# An antibody Fv against a Streptomycetaceae helicase associated domain-containing protein

The starting design is an antibody Fv that sits on a helical face of its target, a helicase associated domain-containing protein from Streptomycetaceae, and reaches the C-terminal loop beside it. The target sequence may be just one domain of that protein.

Target: APLGAFERGVAALAQYKAREGSVTVPRGHVERLEDGSEVKLGVFLSNSKSRRAKLTADRLQALAGLGLEWAAQEGAA

Starting design: VH: QVQLVQSGAEVKKPGSSVKVSCKASGGTLSSYTVSWVRQAPGQGLEWMGGIFSKYGVTNYAQKFQGRVTITADESTSTAYMELSSLRSEDTAVYYCARPLGPDLWLALGYWGRGTLVTVSS VL: DIQMTQSPSTLSASVGDRVTITCRASEGIKNRLAWYQQKPGKAPKLLIYKYDTLQSGVPSRFSGSRSGTEFTLTISSLQPDDFATYYCQQNKGFLATFGGGTKVEIK

Backbone model:
Amino acid sequence: APLGAFERGVAALAQYKAREGSVTVPRGHVERLEDGSEVKLGVFLSNSKSRRAKLTADRLQALAGLGLEWAAQEGAA
Amino acid sequence: QVQLVQSGAEVKKPGSSVKVSCKASGGTLSSYTVSWVRQAPGQGLEWMGGIFSKYGVTNYAQKFQGRVTITADESTSTAYMELSSLRSEDTAVYYCARPLGPDLWLALGYWGRGTLVTVSS
Amino acid sequence: DIQMTQSPSTLSASVGDRVTITCRASEGIKNRLAWYQQKPGKAPKLLIYKYDTLQSGVPSRFSGSRSGTEFTLTISSLQPDDFATYYCQQNKGFLATFGGGTKVEIK
């Protein structure tokens, strides 16, 4: 099945990390995936952080697994 | 309950590769991470890496980076660990494991029975 | 990778003894520490997660505690079933690290 928007955001972050060695992504950064599609990765990360309380546990784990410290925090809620 | 069923023991020559499988029954593989942990005879546990297949996320311990590849086939609920350029010190029991729940991350509650890989010249 | 220093490596004890096993993390790991028990020829068994929460079915004589980056597993009164090797494991993020293990042997 095709990836949903969140899954594409995670894929973009993984690609960025593999290339750049960091998950510190500029706010305006756009990442191009292998299928030619573009992900506004900086916006995706900013929105995900601001909406942390609405993320399911599996989505938080995926982001934490890539190294986002705010996603790894024991529930601030 | 979830069971993790691993492929059988293997005997390998130095310089070759091994690919060990881990099939999850009683649930989907993609809902949780799958970790690979090895234990050489008389030695401690070493986490090698893991995959969260729903998201295509993998991570590896630094020691194994470049030699290990962890993959999954969601259609068969099977994860794989491939270790290349085998040496005698890679002789070990290789376990797959997953957490009890999504909020427990790498607190590994379900384990396979292990797969002995013997590397001998 | 975060290093976990576990001590002692081997411990001799008698039934009824209070046993303590210590792990120190090389950096902060918050509450992301698990303890496992392993008997020869078997896969590890999860005992404690989130440093102090007992897994279902684990006897209450097992407990975990934390002081900063130092974590302790305590068995309040050692039973015959408790002779085994114990491992700590940090699990902050998607990268785990095990301690070197502590073999608890009958004195």

Binder residues are marked HC (heavy chain) or LC (light chain), and unmarked residues are the target's. Numbering is sequential along each chain and follows no antibody scheme. All structures and outcomes here are computed, and none has been checked by experiment.

In CDR-H2, HC F52, HC Y55 and HC V57 cover the helical face, and HC K54 forms a salt bridge with D58. HC T33 and HC W105 meet Q61, LC F94 lies against G65, and LC N31 hydrogen bonds to E74. Each round edits the parent sequence, meaning the best design so far.

## The heavy chain around Q61

Round 1 changes HC F to L at position 52, where the ring rests against D58, Q61 and A62. The variant's predicted affinity increases greatly, and it becomes the parent sequence. Leucine keeps Q61 and A62, and HC T33 gains a hydrogen bond to Q61. The smaller side chain may let the loops settle better against the helix.

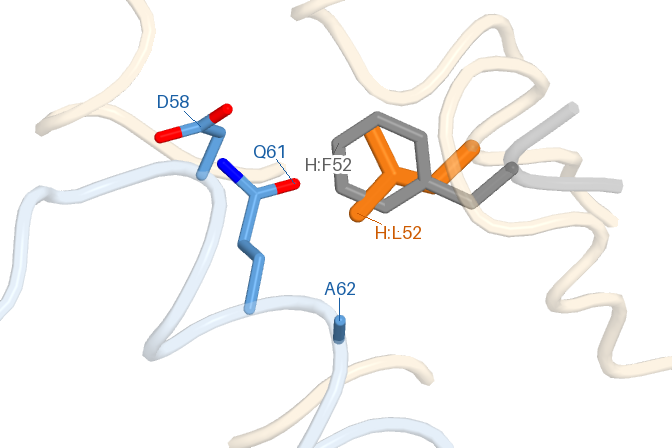
HC F to L at position 52 beside D58, Q61 and A62, with the old side chain gray, the new one orange and target residues blue. Dashes in these pictures mark polar contacts in a single prediction; only those that persist from model to model count as bonds in the text.

Round 2 changes HC P to L at position 102, which only grazes A57 and D58. The modelled complex is likely looser than with the parent sequence. Leucine makes a backbone hydrogen bond to Q61, so the contacts do not explain the loss; proline may help shape CDR-H3.

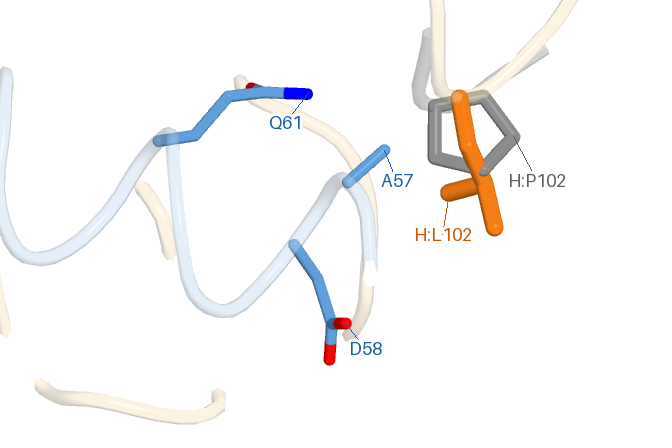
HC P to L at position 102, with A57, D58 and Q61.

Round 3 pairs HC L to I at position 52, which touches Q61 and A62, with HC P to V at position 102, near A57 and D58. Together they are a predicted setback for binding. Isoleucine keeps leucine's partners, and valine meets A57, D58 and Q61, but HC W105 loses A64 and A72. That shift may outweigh the gains, though neither edit can be singled out.

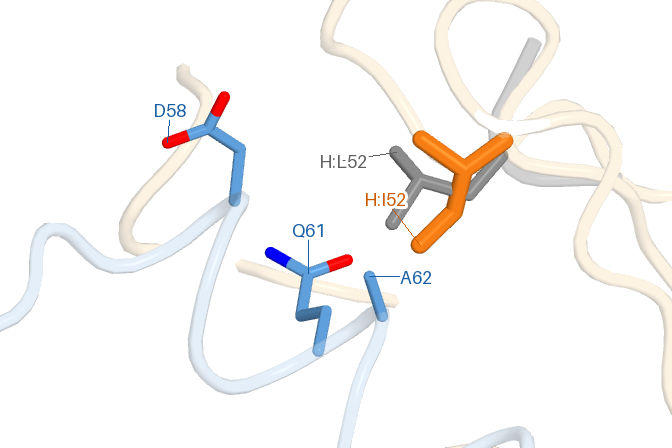
HC L to I at position 52, with D58, Q61 and A62.

Round 4 changes HC W to Q at position 105, where the indole spans L60, Q61, A64 and A72. Following this edit, the binder is expected to bind more weakly. Glutamine retains only Q61, and probably cannot cover this largely nonpolar patch.

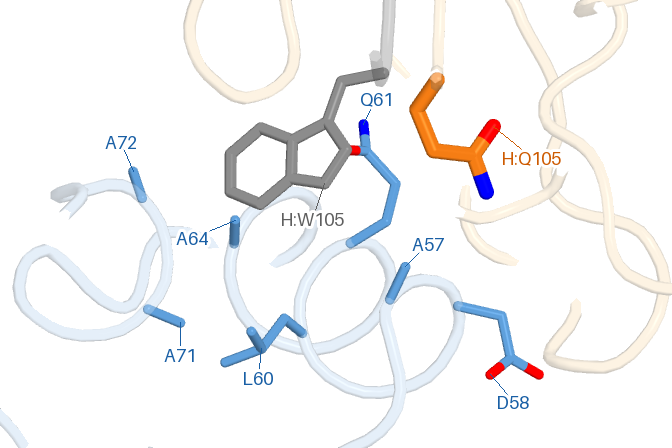
HC W to Q at position 105, with target residues including L60, Q61, A64 and A72.

Round 5 tries HC W to V at position 105, over the same patch. The predicted outcome is a loss of affinity. Valine also reaches only Q61, which suggests that hydrophobicity without size is not enough.

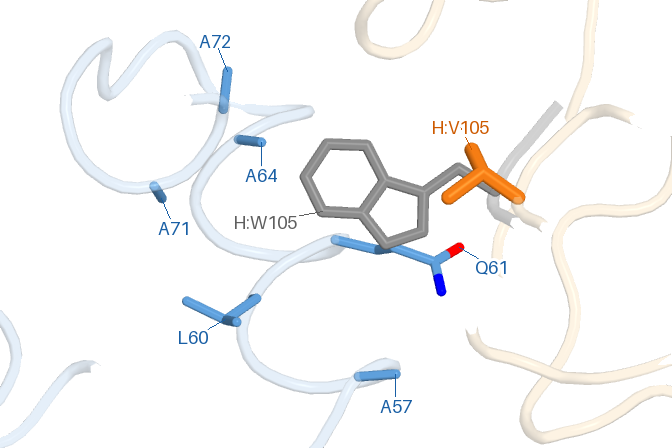
HC W to V at position 105, with target residues including L60, Q61, A64 and A72.

## The C-terminal loop and its neighbors

Round 6 combines HC T to I at position 33, which hydrogen bonds to Q61, with LC R to H at position 32, which forms a salt bridge with E74. Predicted affinity increases, and both edits enter the parent sequence. Isoleucine lies against Q61, while histidine hydrogen bonds to Q73 and the E74 backbone. HC L52 picks up D58, HC W105 reaches Q73, and LC K30 meets G75. A closer hold on the loop may help, but the round does not separate the two edits.

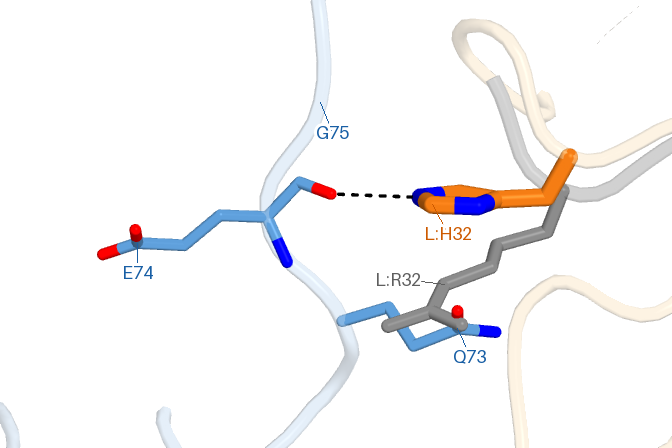
LC R to H at position 32, with Q73, E74 and G75.

Round 7 makes HC W to R at position 105, which now runs from L60 to Q73, and LC K to S at position 30, which touches G75. The modelled complex is likely much looser than with the parent sequence. Arginine leaves the patch for a salt bridge with E74, serine only brushes E74, and LC H32 loses its hold on the loop. The new charge pair seems a poor trade for that coverage.

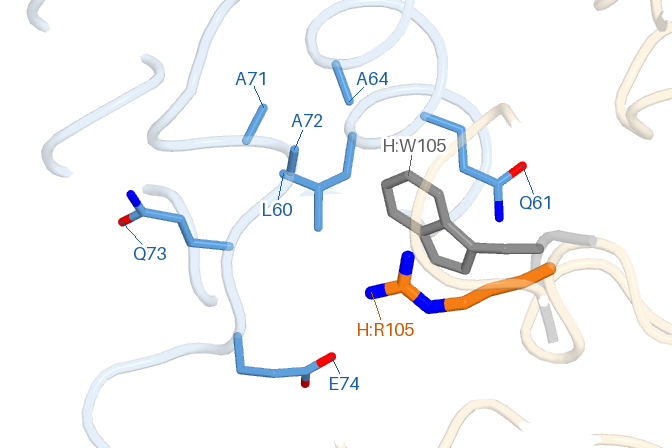
HC W to R at position 105, with target residues including L60, Q61, A64, Q73 and E74.

## The helical face and its edges

Round 8 joins HC I to V at position 33, against Q61, with HC Y to Q at position 55. The tyrosine contacts F6, E7, V10, R59 and A62 and hydrogen bonds to D58. The pair is a large predicted setback. The variant cannot be placed reliably on the target, so its contacts are unknown. Losing a ring that bridges two helical segments is a plausible cause, though not an isolated one.

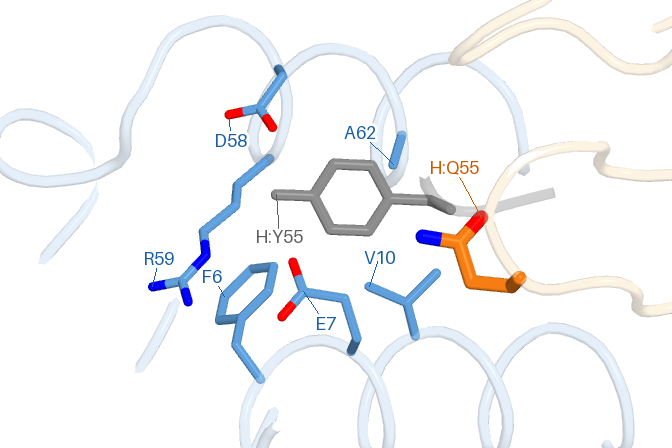
HC Y to Q at position 55, with F6, E7, V10, D58, R59 and A62.

Round 9 makes HC Y to D at position 55, at that same site, and HC D to F at position 103, which skims A57 and Q73. The binder is then expected to bind far more weakly. Its placement is again uncertain. Aspartate would put negative charge near E7 and D58 in place of the ring, but the phenylalanine may also contribute.

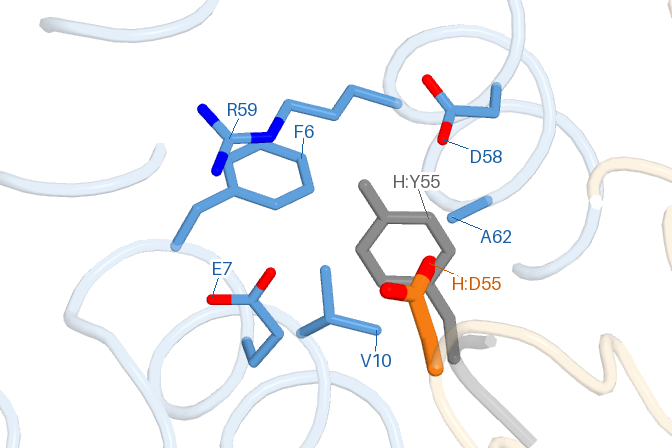
HC Y to D at position 55, with F6, E7, V10, D58, R59 and A62.

Round 10 couples HC W to H at position 105, on the L60 to Q73 patch, with LC K to T at position 92, whose backbone hydrogen bonds to Q73. The predicted outcome is a large loss of affinity. Histidine hardly reaches Q61, threonine only grazes A72, and LC H32 and LC N91 lose their bonds to Q73. The smaller ring may be unable to stand in for the indole, although the two edits are confounded.

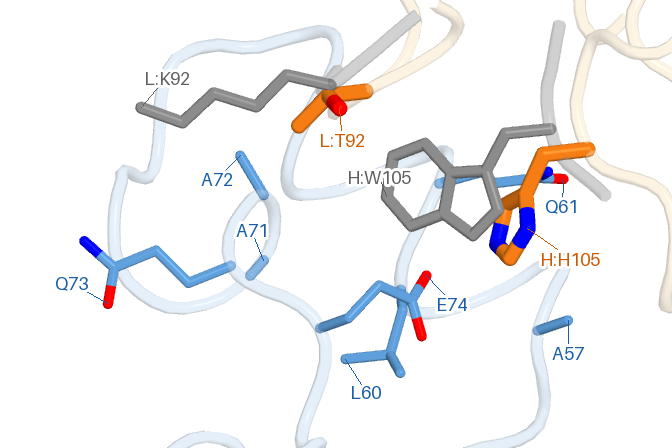
HC W to H at position 105 and LC K to T at position 92, with target residues including Q61, A72 and Q73.

Round 11 changes HC I to S at position 33, next to Q61. Predicted affinity decreases. Serine makes little contact with Q61, and HC L52 loses D58, although HC K54 gains a salt bridge with E7. Isoleucine's bulk probably fills space that serine leaves open.

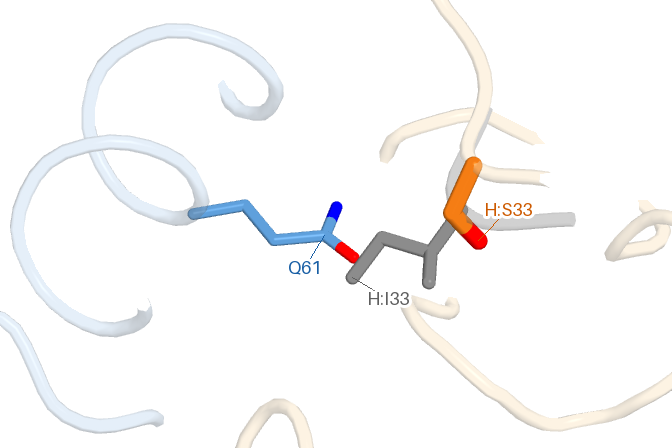
HC I to S at position 33, with Q61.

Round 12 changes HC W to S at position 105, where the ring covers L60, Q61, A64, A72 and Q73. The modelled complex is likely much looser than with the parent sequence. Serine scarcely meets Q61, HC P102 loses a backbone hydrogen bond to Q61, and LC H32 lets go of Q73. Tryptophan appears to support its neighbors' contacts as well as making its own.

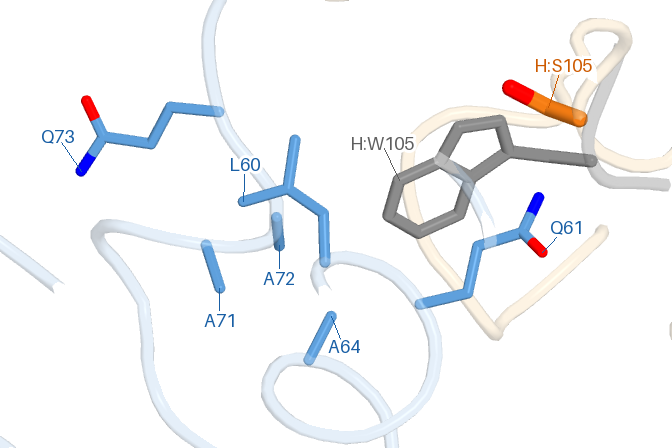
HC W to S at position 105, with L60, Q61, A64, A71, A72 and Q73.

Round 13 changes HC V to T at position 57, which sits against A62, G65 and L66. This is a large predicted setback for binding. Threonine keeps only G65. The two side chains are similar in shape, so the likely problem is a hydroxyl replacing a methyl on a nonpolar surface.

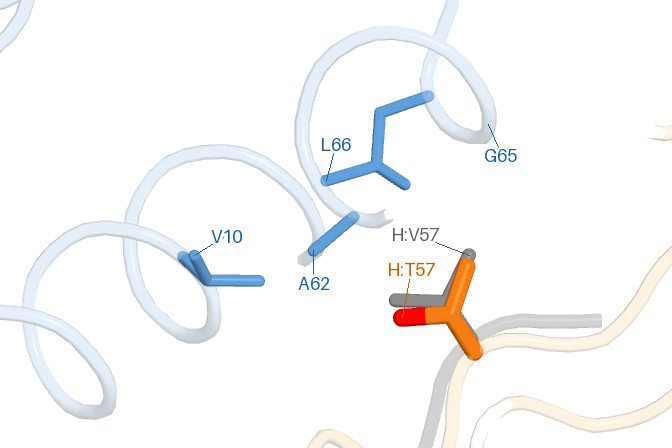
HC V to T at position 57, with V10, A62, G65 and L66.

Round 14 combines HC Y to K at position 55, between F6 and A62, with HC V to A at position 57, beside A62, G65 and L66. Following these edits, the binder is expected to bind far more weakly. No dependable binding mode emerges. Lysine could in principle pair with E7 or D58, but the combined loss of nonpolar surface probably matters more.

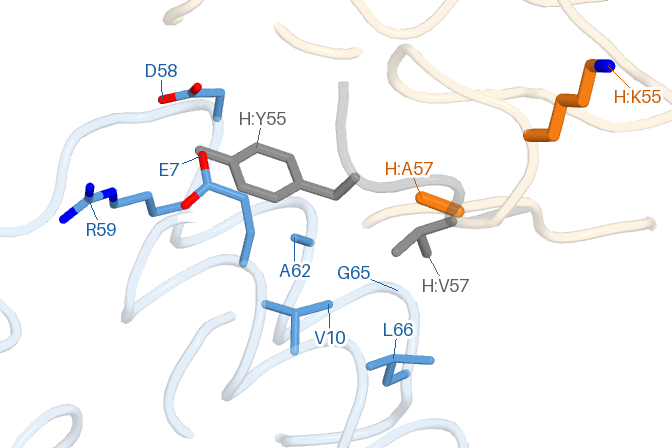
HC Y to K at position 55 and HC V to A at position 57, laid onto the earlier design's pose, with target residues including E7, D58, A62 and L66.

## The helix end at G65

Round 15 makes HC W to R at position 105, on the L60 to Q73 patch, and LC F to N at position 94, which lies against G65. The predicted outcome is a large loss of affinity. Arginine hydrogen bonds to the A72 backbone but leaves the rest of the patch, and LC H32 loses its bond to Q73. Asparagine and HC N59 both bond to the G65 backbone, apparently without making up the difference.

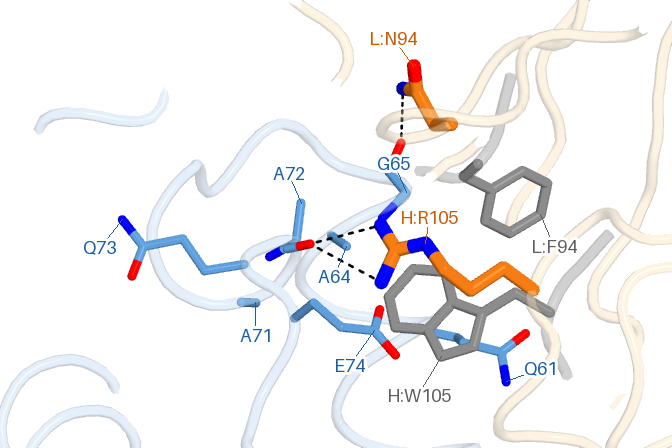
HC W to R at position 105 and LC F to N at position 94, with target residues including Q61, G65 and A72.

Round 16 makes LC F to N at position 94 alone, again at G65. Predicted affinity increases, and the edit joins the parent sequence. Asparagine stays against G65 and hydrogen bonds to the Q61 backbone, while HC N59 gains a bond to the G65 backbone. Glycine leaves the main chain accessible, which probably suits a small amide. The result also points to arginine as the cause of the loss in round 15.

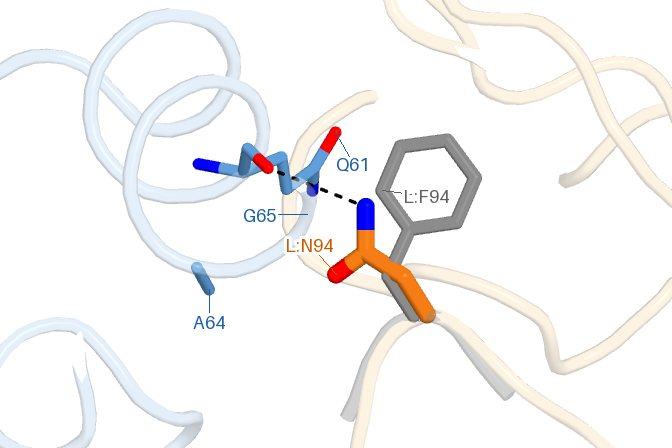
LC F to N at position 94, with Q61, A64 and G65.

Round 17 changes HC N to Y at position 59, which touches G65 and hydrogen bonds to its backbone. The modelled complex is likely much looser than with the parent sequence. Tyrosine still touches G65 but bonds to the Q61 backbone instead, and LC N94 loses its own bond there. The larger residue seems to break up the arrangement of the two asparagines.

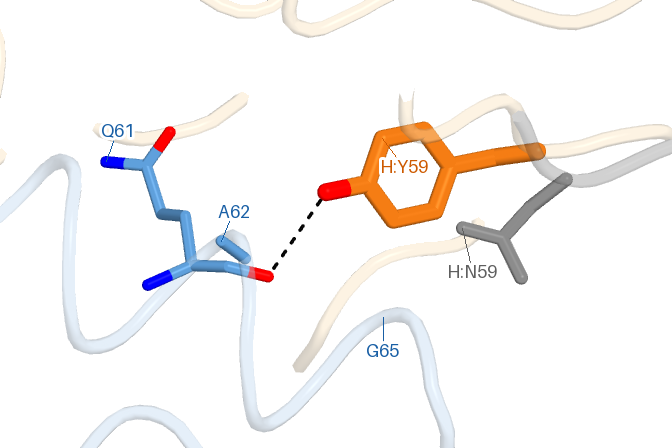
HC N to Y at position 59, with Q61, A62 and G65.

## The resulting complex

The best design is the round 16 variant, which carries HC T to I at position 33, HC F to L at position 52, LC R to H at position 32 and LC F to N at position 94. It is predicted to bind far better than the starting design, and its interface is modelled with confidence.

Final design: VH: QVQLVQSGAEVKKPGSSVKVSCKASGGTLSSYIVSWVRQAPGQGLEWMGGILSKYGVTNYAQKFQGRVTITADESTSTAYMELSSLRSEDTAVYYCARPLGPDLWLALGYWGRGTLVTVSS VL: DIQMTQSPSTLSASVGDRVTITCRASEGIKNHLAWYQQKPGKAPKLLIYKYDTLQSGVPSRFSGSRSGTEFTLTISSLQPDDFATYYCQQNKGNLATFGGGTKVEIK

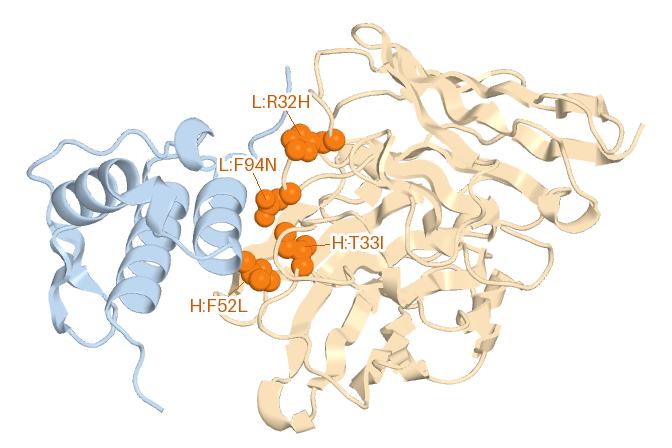
The whole final complex, with the target pale blue, the binder pale orange and the side chains that differ from the start as orange spheres.

## What this target wants

The predictions favor nonpolar coverage of the helical face. HC 105 wants tryptophan, spanning L60, Q61, A64, A72 and Q73, and every replacement tried lowers predicted affinity. HC 57 wants a nonpolar side chain such as valine against A62 and L66. Tyrosine at HC 55 appears to anchor the site around F6, V10 and D58, though it is only ever replaced alongside another edit. Near Q61, leucine at HC 52, isoleucine at HC 33 and proline at HC 102 are favored.

At the edges, the predictions favor compact hydrogen bonding groups: asparagines at HC 59 and LC 94 for the backbone of G65 and Q61, and probably histidine at LC 32 for Q73 and E74. They argue against shrinking the aromatic anchors or trading them for charge, putting a hydroxyl at HC 57, and crowding HC 59 with a large ring.